The target was cell division protein ZapA: MNPERLQLKGMLAESKKNFRTLDTEASGLVILIRALLNPYEDIKNLDMDKVLVTVQRLKEVSEEMRTLSEKIKRLESEFEQ

The starting nanobody, numbered sequentially along its chain, was: EVQLVESGGGVVQPGRSLRLSCAASGFTLSDYVMSWVRQAPGKGLEWIGDILPTGFALYNPSLKSLVTISRDDSTNTLYLQMNSLRAEDTAIYYCAKLNIGNGSNYDLWGKGTLVTVSS

A model of the two together, with the target as the first chain:
């Protein structure tokens, strides 16, 4: 395998690993948000600052996963050729 | 046999920094959302921040610039770094394991470590 294709293989593997890590984090964030938004709790007792920070992180993770998904598609196309 | 033990508290002067430790036994810290929480004299509990299994930390917006949460998976230890301490940071500091099953309740607490910031 020439040096350029070896570099592509490494970049693809790292990008896939990063995507899996973010996917795991996103799943945990969704579970945490749902737990924080307890429908049986009086609304004035909800920790809305914590909800907001957690939702903000989930949004960042989803955006990064979208970007990584596009990068992986591009790298897979280049590697397959 | 499952426990959390905080340490590193004490009397410090205003403006100084302090790092608290929380040693976990009987479970793996990185499998759970872990929290730091404090209680000042005569006050309710104040959430400081969480660390996710991935190592990403979430912070109370009012404390974000003053604190850093980290985790050493090789020693199964959670840390709270506090900078530019003020008298209002005097509190008992707890680490806790988050119980996601029934909302945001904690199912395991440490004994707490007292930090006194005295001028």
């Amino acid at each position: 395998m020439n040096p350029e294709r070896l570099q592509l293989k490494g970049m693809l593997a790292e990008s896939k690993k990063n995507f899996r890590t973010l996917d795991t984090e996103a799943s945990g964030l969704v579970i945490l948000i749902r737990a924080l938004l307890n429908p049986y709790e009086d609304i004035k007792n909800l920790d809305m600052d914590k909800v907001l920070v957690t939702v903000q992180r989930l949004k960042e993770v989803s955006e990064e996963m979208r970007t990584l998904s596009e990068k992986i598609k591009r790298l897979e196309s280049e590697f397959e050729q | 046999e499952v426990q959390l033990v905080e340490s590193g508290g004490g009397v410090v002067q205003p403006g100084r920094s302090l790092r608290l430790s929380c040693a976990a036994s009987g479970f793996t810290l990185s499998d759970y959302v872990m929290s730091w929480v404090r209680q000042a004299p005569g006050k309710g509990l104040e959430w400081i921040g969480d660390i996710l299994p991935t190592g990403f930390a979430l912070y109370n917006p009012s404390l974000k610039s003053l604190v850093t949460i980290s985790r050493d998976d090789s020693t199964n230890t959670l840390y709270l770094q506090m900078n530019s301490l003020r008298a209002e940071d005097t509190a008992i500091y707890y680490c806790a394991k988050l119980n996601i099953g029934n909302g945001s309740n904690y199912d395991l607490w440490g004994k707490g470590t007292l930090v006194t910031v005295s001028s």

Every structure and binding outcome here was computed rather than measured.

The first candidate put lysine in place of Ser35, alanine in place of Asp50 and valine in place of Gly103. Asp50 had formed a salt bridge with ZapA's Lys50, Ser35 had grazed that lysine, and Gly103 had brushed ZapA's Ala35. With the starting design as the baseline, the predicted outcome was a loss. No reliable pose emerged, but removing an acid and adding a positive charge near a target lysine was plausibly unfavorable.

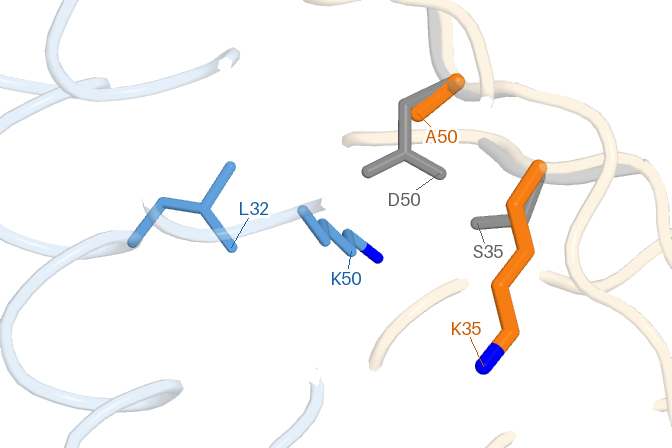
Alanine in place of Asp50 and lysine in place of Ser35, overlaid on the earlier pose, with old side chains gray, new ones orange, and ZapA's Leu32 and Lys50 blue. In every panel, a dashed line is a polar contact in that particular model; the text counts only contacts that most of the models share.

Next came tyrosine in place of Ile100 and alanine in place of Gly103, both in CDR3. Ile100 had rested against ZapA's Ile31, with Gly103 just reaching ZapA's Ala35. Against the baseline, this pair likely lost on predicted binding. The nanobody could not be placed with confidence, so the contacts offered no explanation.

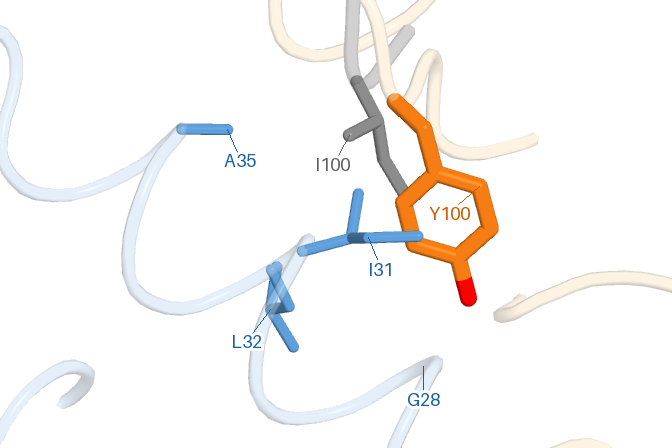
Tyrosine in place of Ile100, with ZapA's Gly28, Ile31, Leu32 and Ala35.

The third candidate had tyrosine in place of Phe56 in CDR2 and glutamate in place of Leu98 in CDR3. Phe56 had leaned on ZapA's Arg57, while Leu98 had only skimmed ZapA's Leu32 and Lys50. These replacements seemed to leave predicted affinity higher, and both entered the baseline. Tyr56 kept the arginine contact, and Glu98 formed a salt bridge with Lys50. That charge pair was an attractive explanation, although neither replacement was tested alone.

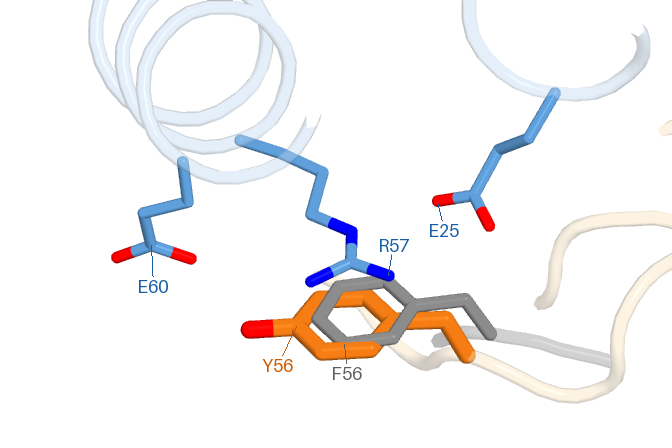
Tyrosine in place of Phe56, with ZapA's Glu25, Arg57 and Glu60.

Then came isoleucine in place of Val33, a CDR1 residue with no consistent contact, and leucine in place of Asp50, the original partner of ZapA's Lys50. Afterward, the binder showed a gain in computed affinity, and this became the baseline. Ile33 and Glu98 now nestled against ZapA's Leu32, Leu50 lightly touched Leu32 and Lys50, and the binder's Tyr106 gained a hydrogen bond to that lysine. With Glu98 supplying a countercharge, Asp50 may have become dispensable, allowing better burial of the nonpolar Leu32.

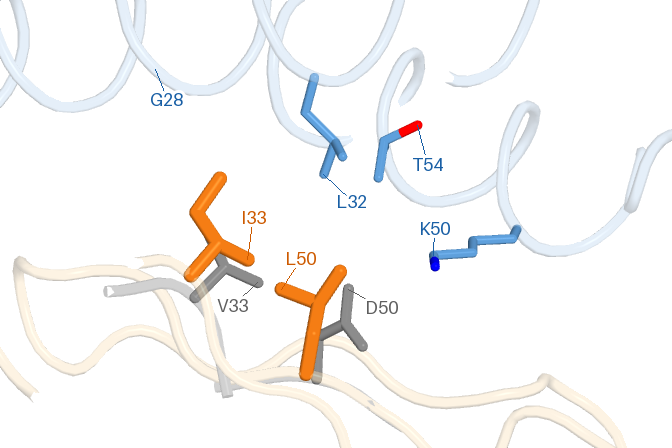
Leucine in place of Asp50 and isoleucine in place of Val33, with ZapA's Gly28, Leu32, Lys50 and Thr54.

The fifth candidate put glutamine in place of Tyr56 and leucine in place of Ile100, which had contacted ZapA's Arg57 and Ile31, respectively. The predicted outcome was a wash, and the baseline stayed. Gln56 still lay against Arg57. Leu100 reached both Ile31 and ZapA's Leu32, while the binder's Glu98 lost its Leu32 contact, so the packing changes may have offset each other.

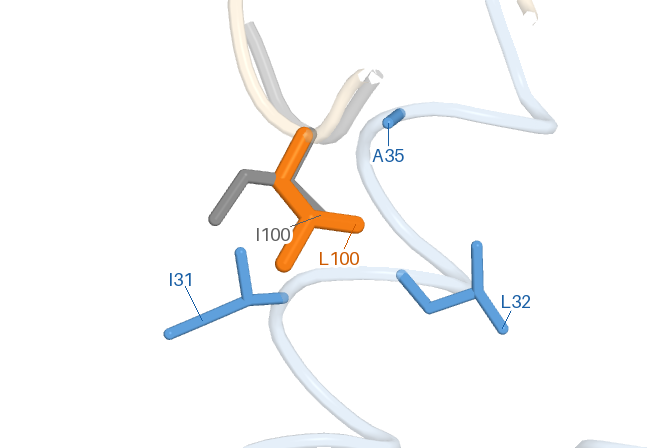
Leucine in place of Ile100, with ZapA's Ile31, Leu32 and Ala35.

The next candidate carried alanine in place of Ser35, leucine in place of Tyr56 and phenylalanine in place of Glu98. On ZapA, the serine had grazed Lys50, the tyrosine had met Arg57, and the glutamate had engaged Leu32 and Lys50. Against the baseline, it likely lost heavily on predicted binding. Phe98 touched ZapA's Leu32 and Leu36, Leu56 spread across its Glu25, Leu29 and Arg57, and Ala35 had no lasting partner. But the Lys50 salt bridge vanished, as did the hydrogen bond from the binder's Thr54 to Glu25. Extra nonpolar contact apparently could not repay those losses.

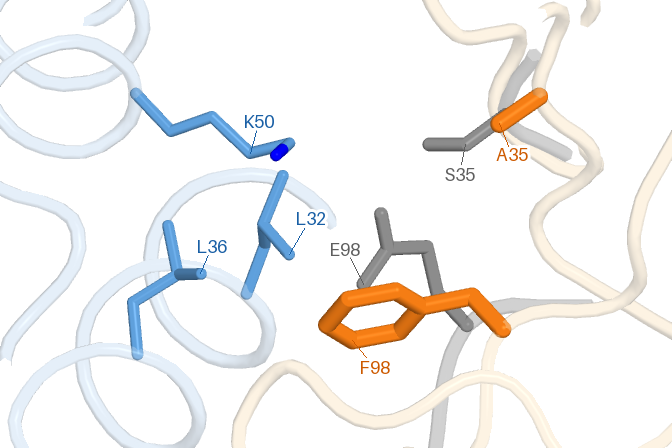
Phenylalanine in place of Glu98 and alanine in place of Ser35, with ZapA's Leu32, Leu36 and Lys50.

The seventh candidate put tyrosine in place of both Ser35 and Leu50, and lysine in place of Thr54. The first two had lightly touched ZapA's Lys50, Leu50 also brushing its Leu32, and the threonine had hydrogen-bonded to its Glu25. The combination seemed to leave modelled affinity far lower. There was no dependable pose, though two large rings might have crowded the space around Lys50.

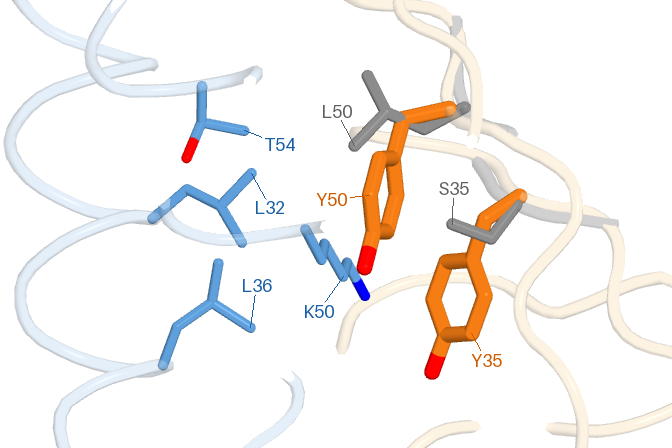
Tyrosines in place of Leu50 and Ser35, overlaid on the earlier pose, with ZapA's Leu32, Leu36, Lys50 and Thr54.

Another candidate had arginine in place of Thr54 and glutamate in place of both Tyr56 and Tyr106. Their ZapA partners had been Glu25, Arg57 and Lys50, respectively. Afterward, the binder showed a loss in predicted affinity. Arg54 formed a salt bridge with Glu25 and touched ZapA's Thr21, and Glu56 paired with Arg57. However, Arg54 also sat near the like-charged Arg57, Glu106 held no stable contact, and the binder's Leu52 left ZapA's Leu29. Those costs may have outweighed the new salt bridges.

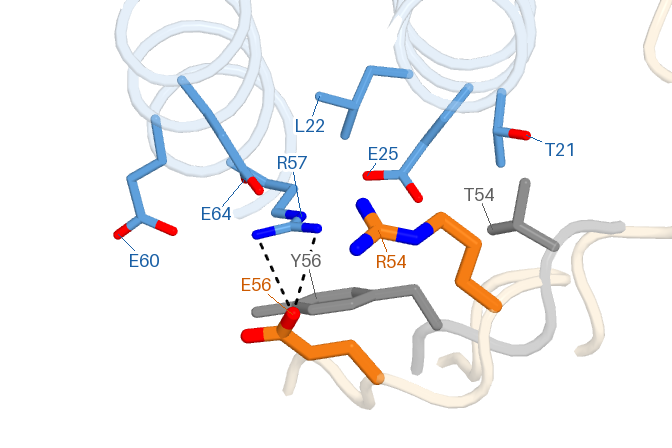
Arginine in place of Thr54 and glutamate in place of Tyr56, with ZapA residues including Thr21, Glu25, Arg57 and Glu60.

Then came methionine in place of Leu50 and leucine in place of Glu98. Leu50 had skimmed ZapA's Leu32 and Lys50, while Glu98 had pressed against the former and paired with the latter's charge. Compared with the baseline, the computed outcome was a large loss. No trustworthy pose was found, but leucine cannot form a salt bridge, which again suggested that the acid mattered.

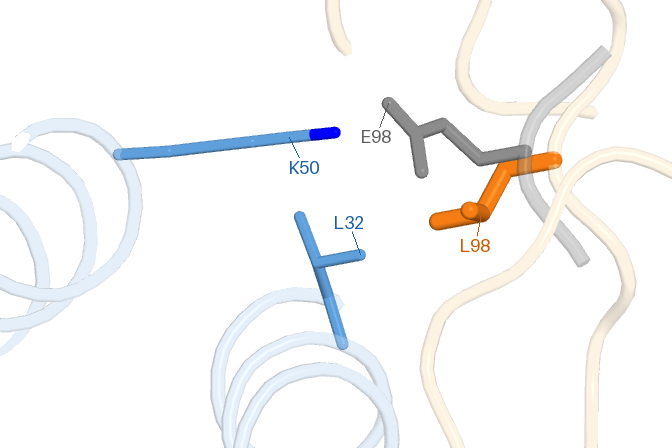
Leucine in place of Glu98, overlaid on the earlier pose, with ZapA's Leu32 and Lys50.

The tenth candidate put isoleucine in place of Leu58, methionine in place of Ile100 and asparagine in place of Gly101. Leu58, in CDR2, had covered ZapA's Val53, Thr54 and Arg57, Ile100 had met its Ile31, and Gly101 had grazed its Ala35. Against the baseline, this set likely won on predicted binding, and all three were carried forward. Ile58 and Asn101 kept their predecessors' partners, while Met100 spanned Ile31 and ZapA's Leu32. Flexible methionine may have fitted that nonpolar patch better, but leucine had reached the same pair in a candidate that only tied, so the credit remained unassigned.

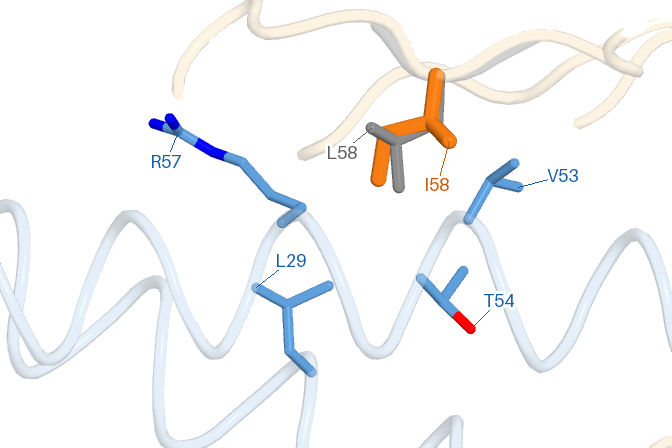
Isoleucine in place of Leu58, with ZapA's Leu29, Val53, Thr54 and Arg57.

Next were tyrosine in place of Thr54, which had hydrogen-bonded to ZapA's Glu25, and aspartate in place of Tyr56, which had rested on its Arg57. They seemed to leave expected affinity much lower. Tyr54 lay against ZapA's Thr21 and Thr24 without that hydrogen bond. Asp56 formed a salt bridge with Arg57 but also approached Glu25. That glutamate had traded a partner for a repelling neighbor, a likely source of the loss.

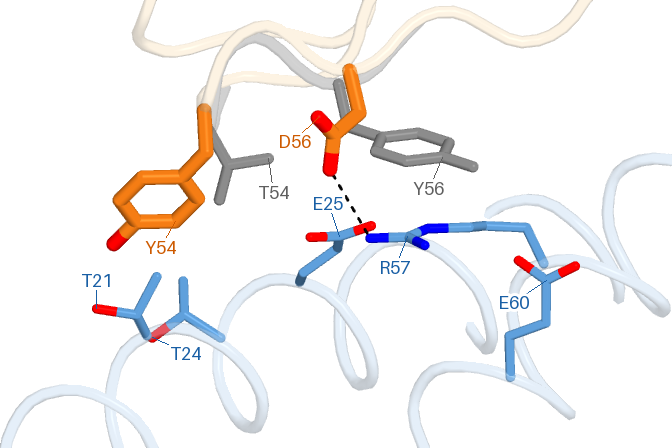
Tyrosine in place of Thr54 and aspartate in place of Tyr56, with ZapA's Thr21, Thr24, Glu25, Arg57 and Glu60.

The twelfth candidate had glutamine in place of both Tyr56 and Glu98, and methionine in place of Ile58. On ZapA, the tyrosine had touched Arg57, the glutamate Leu32 and Lys50, and the isoleucine Val53, Thr54 and Arg57. Afterward, the binder showed a steep loss in predicted affinity. Its placement was uncertain. Glutamine resembles glutamate without the charge, so a missing salt bridge was one suspect, though the other replacements could have contributed.

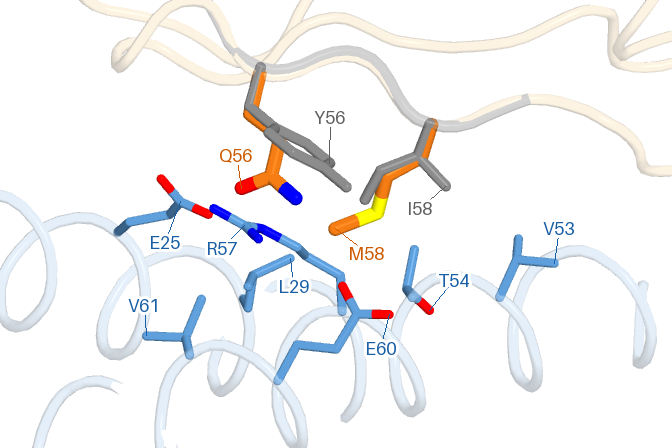
Methionine in place of Ile58 and glutamine in place of Tyr56, overlaid on the earlier pose, with ZapA residues including Glu25, Val53, Thr54 and Arg57.

The following candidate put alanine in place of both Leu52 and Gly103. Leu52 had sat against ZapA's Glu25 and Leu29, and in this baseline Gly103 shared a backbone-to-backbone hydrogen bond with its Ala35. The predicted outcome was a large loss. Ala52 no longer reached Leu29, and Ala103 merely brushed Ala35. Although the binder's Ile33 picked up ZapA's Gly28, Ile58 lost ZapA's Thr54, and Met100 lost its Ile31 and Leu32 contacts. A shortened side chain and a less flexible loop may together have loosened the fit.

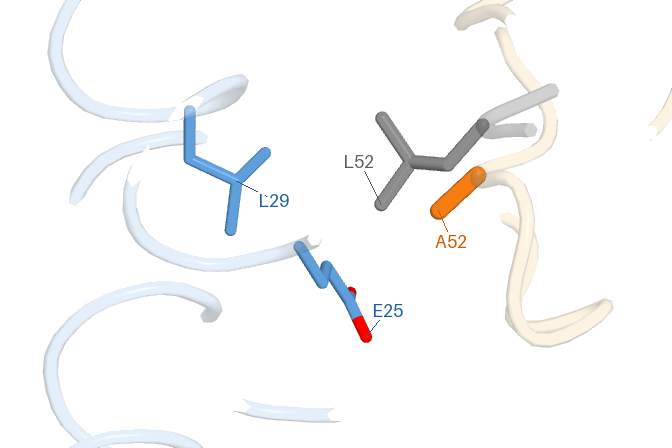
Alanine in place of Leu52, with ZapA's Glu25 and Leu29.

Then came phenylalanine in place of Tyr56, the neighbor of ZapA's Arg57, and valine in place of Glu98, the partner of its Leu32 and Lys50. Against the baseline, the pair likely lost by a wide margin on modelled binding. No convincing pose appeared. Since phenylalanine had contacted Arg57 in the starting design, removal of the acid seemed the likelier cause.

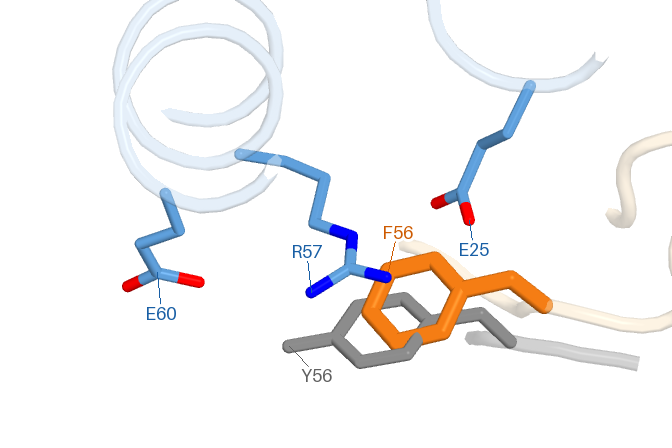
Phenylalanine in place of Tyr56, with ZapA's Glu25, Arg57 and Glu60.

The fifteenth candidate carried serine in place of Thr54 and phenylalanine in place of both Tyr56 and Met100. These had engaged ZapA's Glu25, its Arg57, and its Ile31 and Leu32, respectively. The replacements seemed to leave computed affinity far lower. Yet Ser54 kept the hydrogen bond, and both rings kept their predecessors' partners. Only the threonine's packing against Glu25 and the contact between the binder's Ile58 and ZapA's Thr54 disappeared, which hardly explained so large a drop.

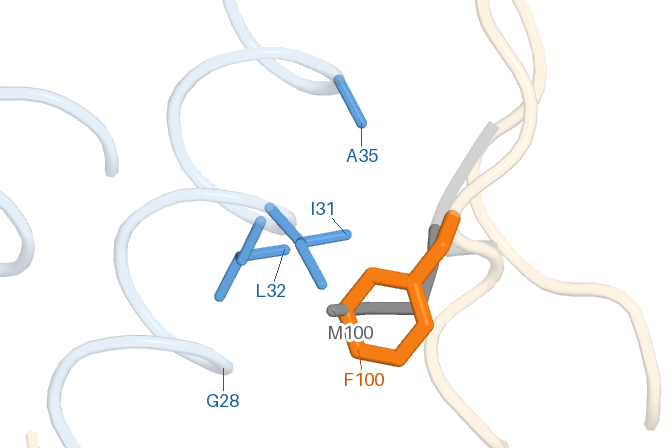
Phenylalanine in place of Met100, with ZapA's Gly28, Ile31, Leu32 and Ala35.

Another candidate put tryptophan in place of Tyr56, which had leaned on ZapA's Arg57, and leucine in place of Gly103, whose backbone had bonded to its Ala35. Afterward, the binder showed a loss in predicted affinity. Trp56 stayed against Arg57, but Leu103 found no regular partner, and the binder's Ile58 again slipped off ZapA's Thr54. Glycine may have allowed a loop shape that larger residues disfavored.

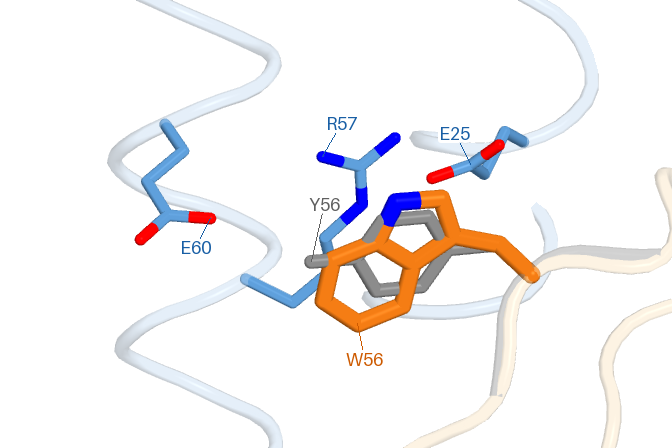
Tryptophan in place of Tyr56, with ZapA's Glu25, Arg57 and Glu60.

The seventeenth candidate had aspartate in place of Ile58 and glutamine in place of Met100. The isoleucine had covered ZapA's Val53, Thr54 and Arg57, and the methionine its Ile31 and Leu32. Relative to the baseline, the predicted outcome was a large loss. The nanobody adopted a different pose, with Asp58 touching ZapA's Ala35 and forming a salt bridge with its Arg34, while Gln100 grazed its Lys50. Making both hydrophobic positions polar probably undermined the original arrangement.

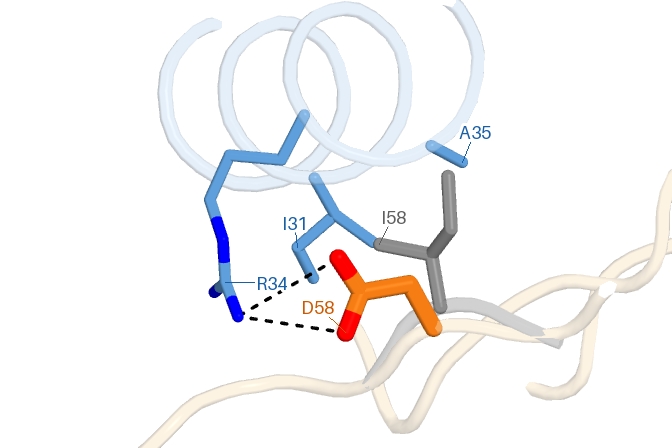
Aspartate in place of Ile58, with the old binder overlaid on the candidate's pose beside ZapA's Ile31, Arg34 and Ala35.

The best design overall was therefore the tenth candidate: EVQLVESGGGVVQPGRSLRLSCAASGFTLSDYIMSWVRQAPGKGLEWIGLILPTGYAIYNPSLKSLVTISRDDSTNTLYLQMNSLRAEDTAIYYCAKENMNNGSNYDLWGKGTLVTVSS

It carried Ile33, Leu50, Tyr56, Ile58, Glu98, Met100 and Asn101 as replacements. It was predicted to bind far better than the starting nanobody, with a confidently modelled interface.

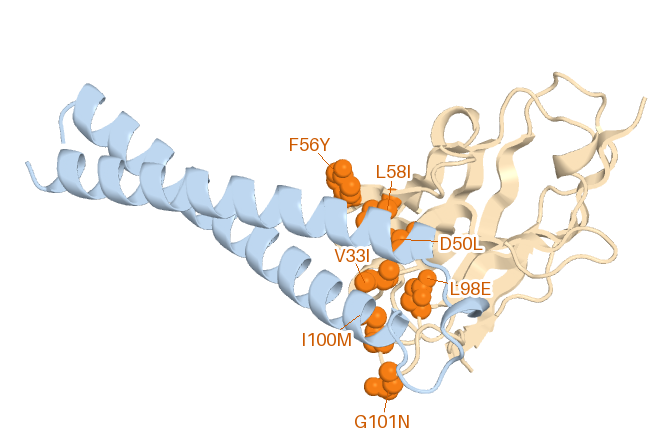
The final complex, with ZapA pale blue, the nanobody pale orange, and side chains that differ from the start as orange spheres.

So what did ZapA want from a binder? Because replacements always came in groups, the lessons remained inferences. Most consistently, the predictions favored glutamate at binder position 98, paired with ZapA's Lys50 and supported by a hydrogen bond from Tyr106 to the same lysine. Every candidate that removed this glutamate fared far worse, whereas with it present, position 50 could be leucine.

Around that charge pair, the predictions favored aliphatic side chains against ZapA's helices: Ile33 on its Leu32, Met100 on its Ile31 and Leu32, Leu52 on its Leu29, and Ile58 across its Val53, Thr54 and Arg57. The framework's Trp47 and Pro61 also covered Val53. Elsewhere they favored threonine at position 54, bonded to ZapA's Glu25, and an uncharged residue such as tyrosine at 56, against its Arg57. In CDR3, Asn102 bonded to ZapA's Asn38, and Gly103 to the backbone of its Ala35.

The predictions disfavored candidates that replaced the binder's Gly103 or Ser35, shortened Leu52, put an aromatic ring at 100, or made 58 and 100 polar together. They also disfavored those with charges at 54 or 56, where ZapA's Glu25 and Arg57 lay so close that a side chain attracted to one risked being repelled by the other.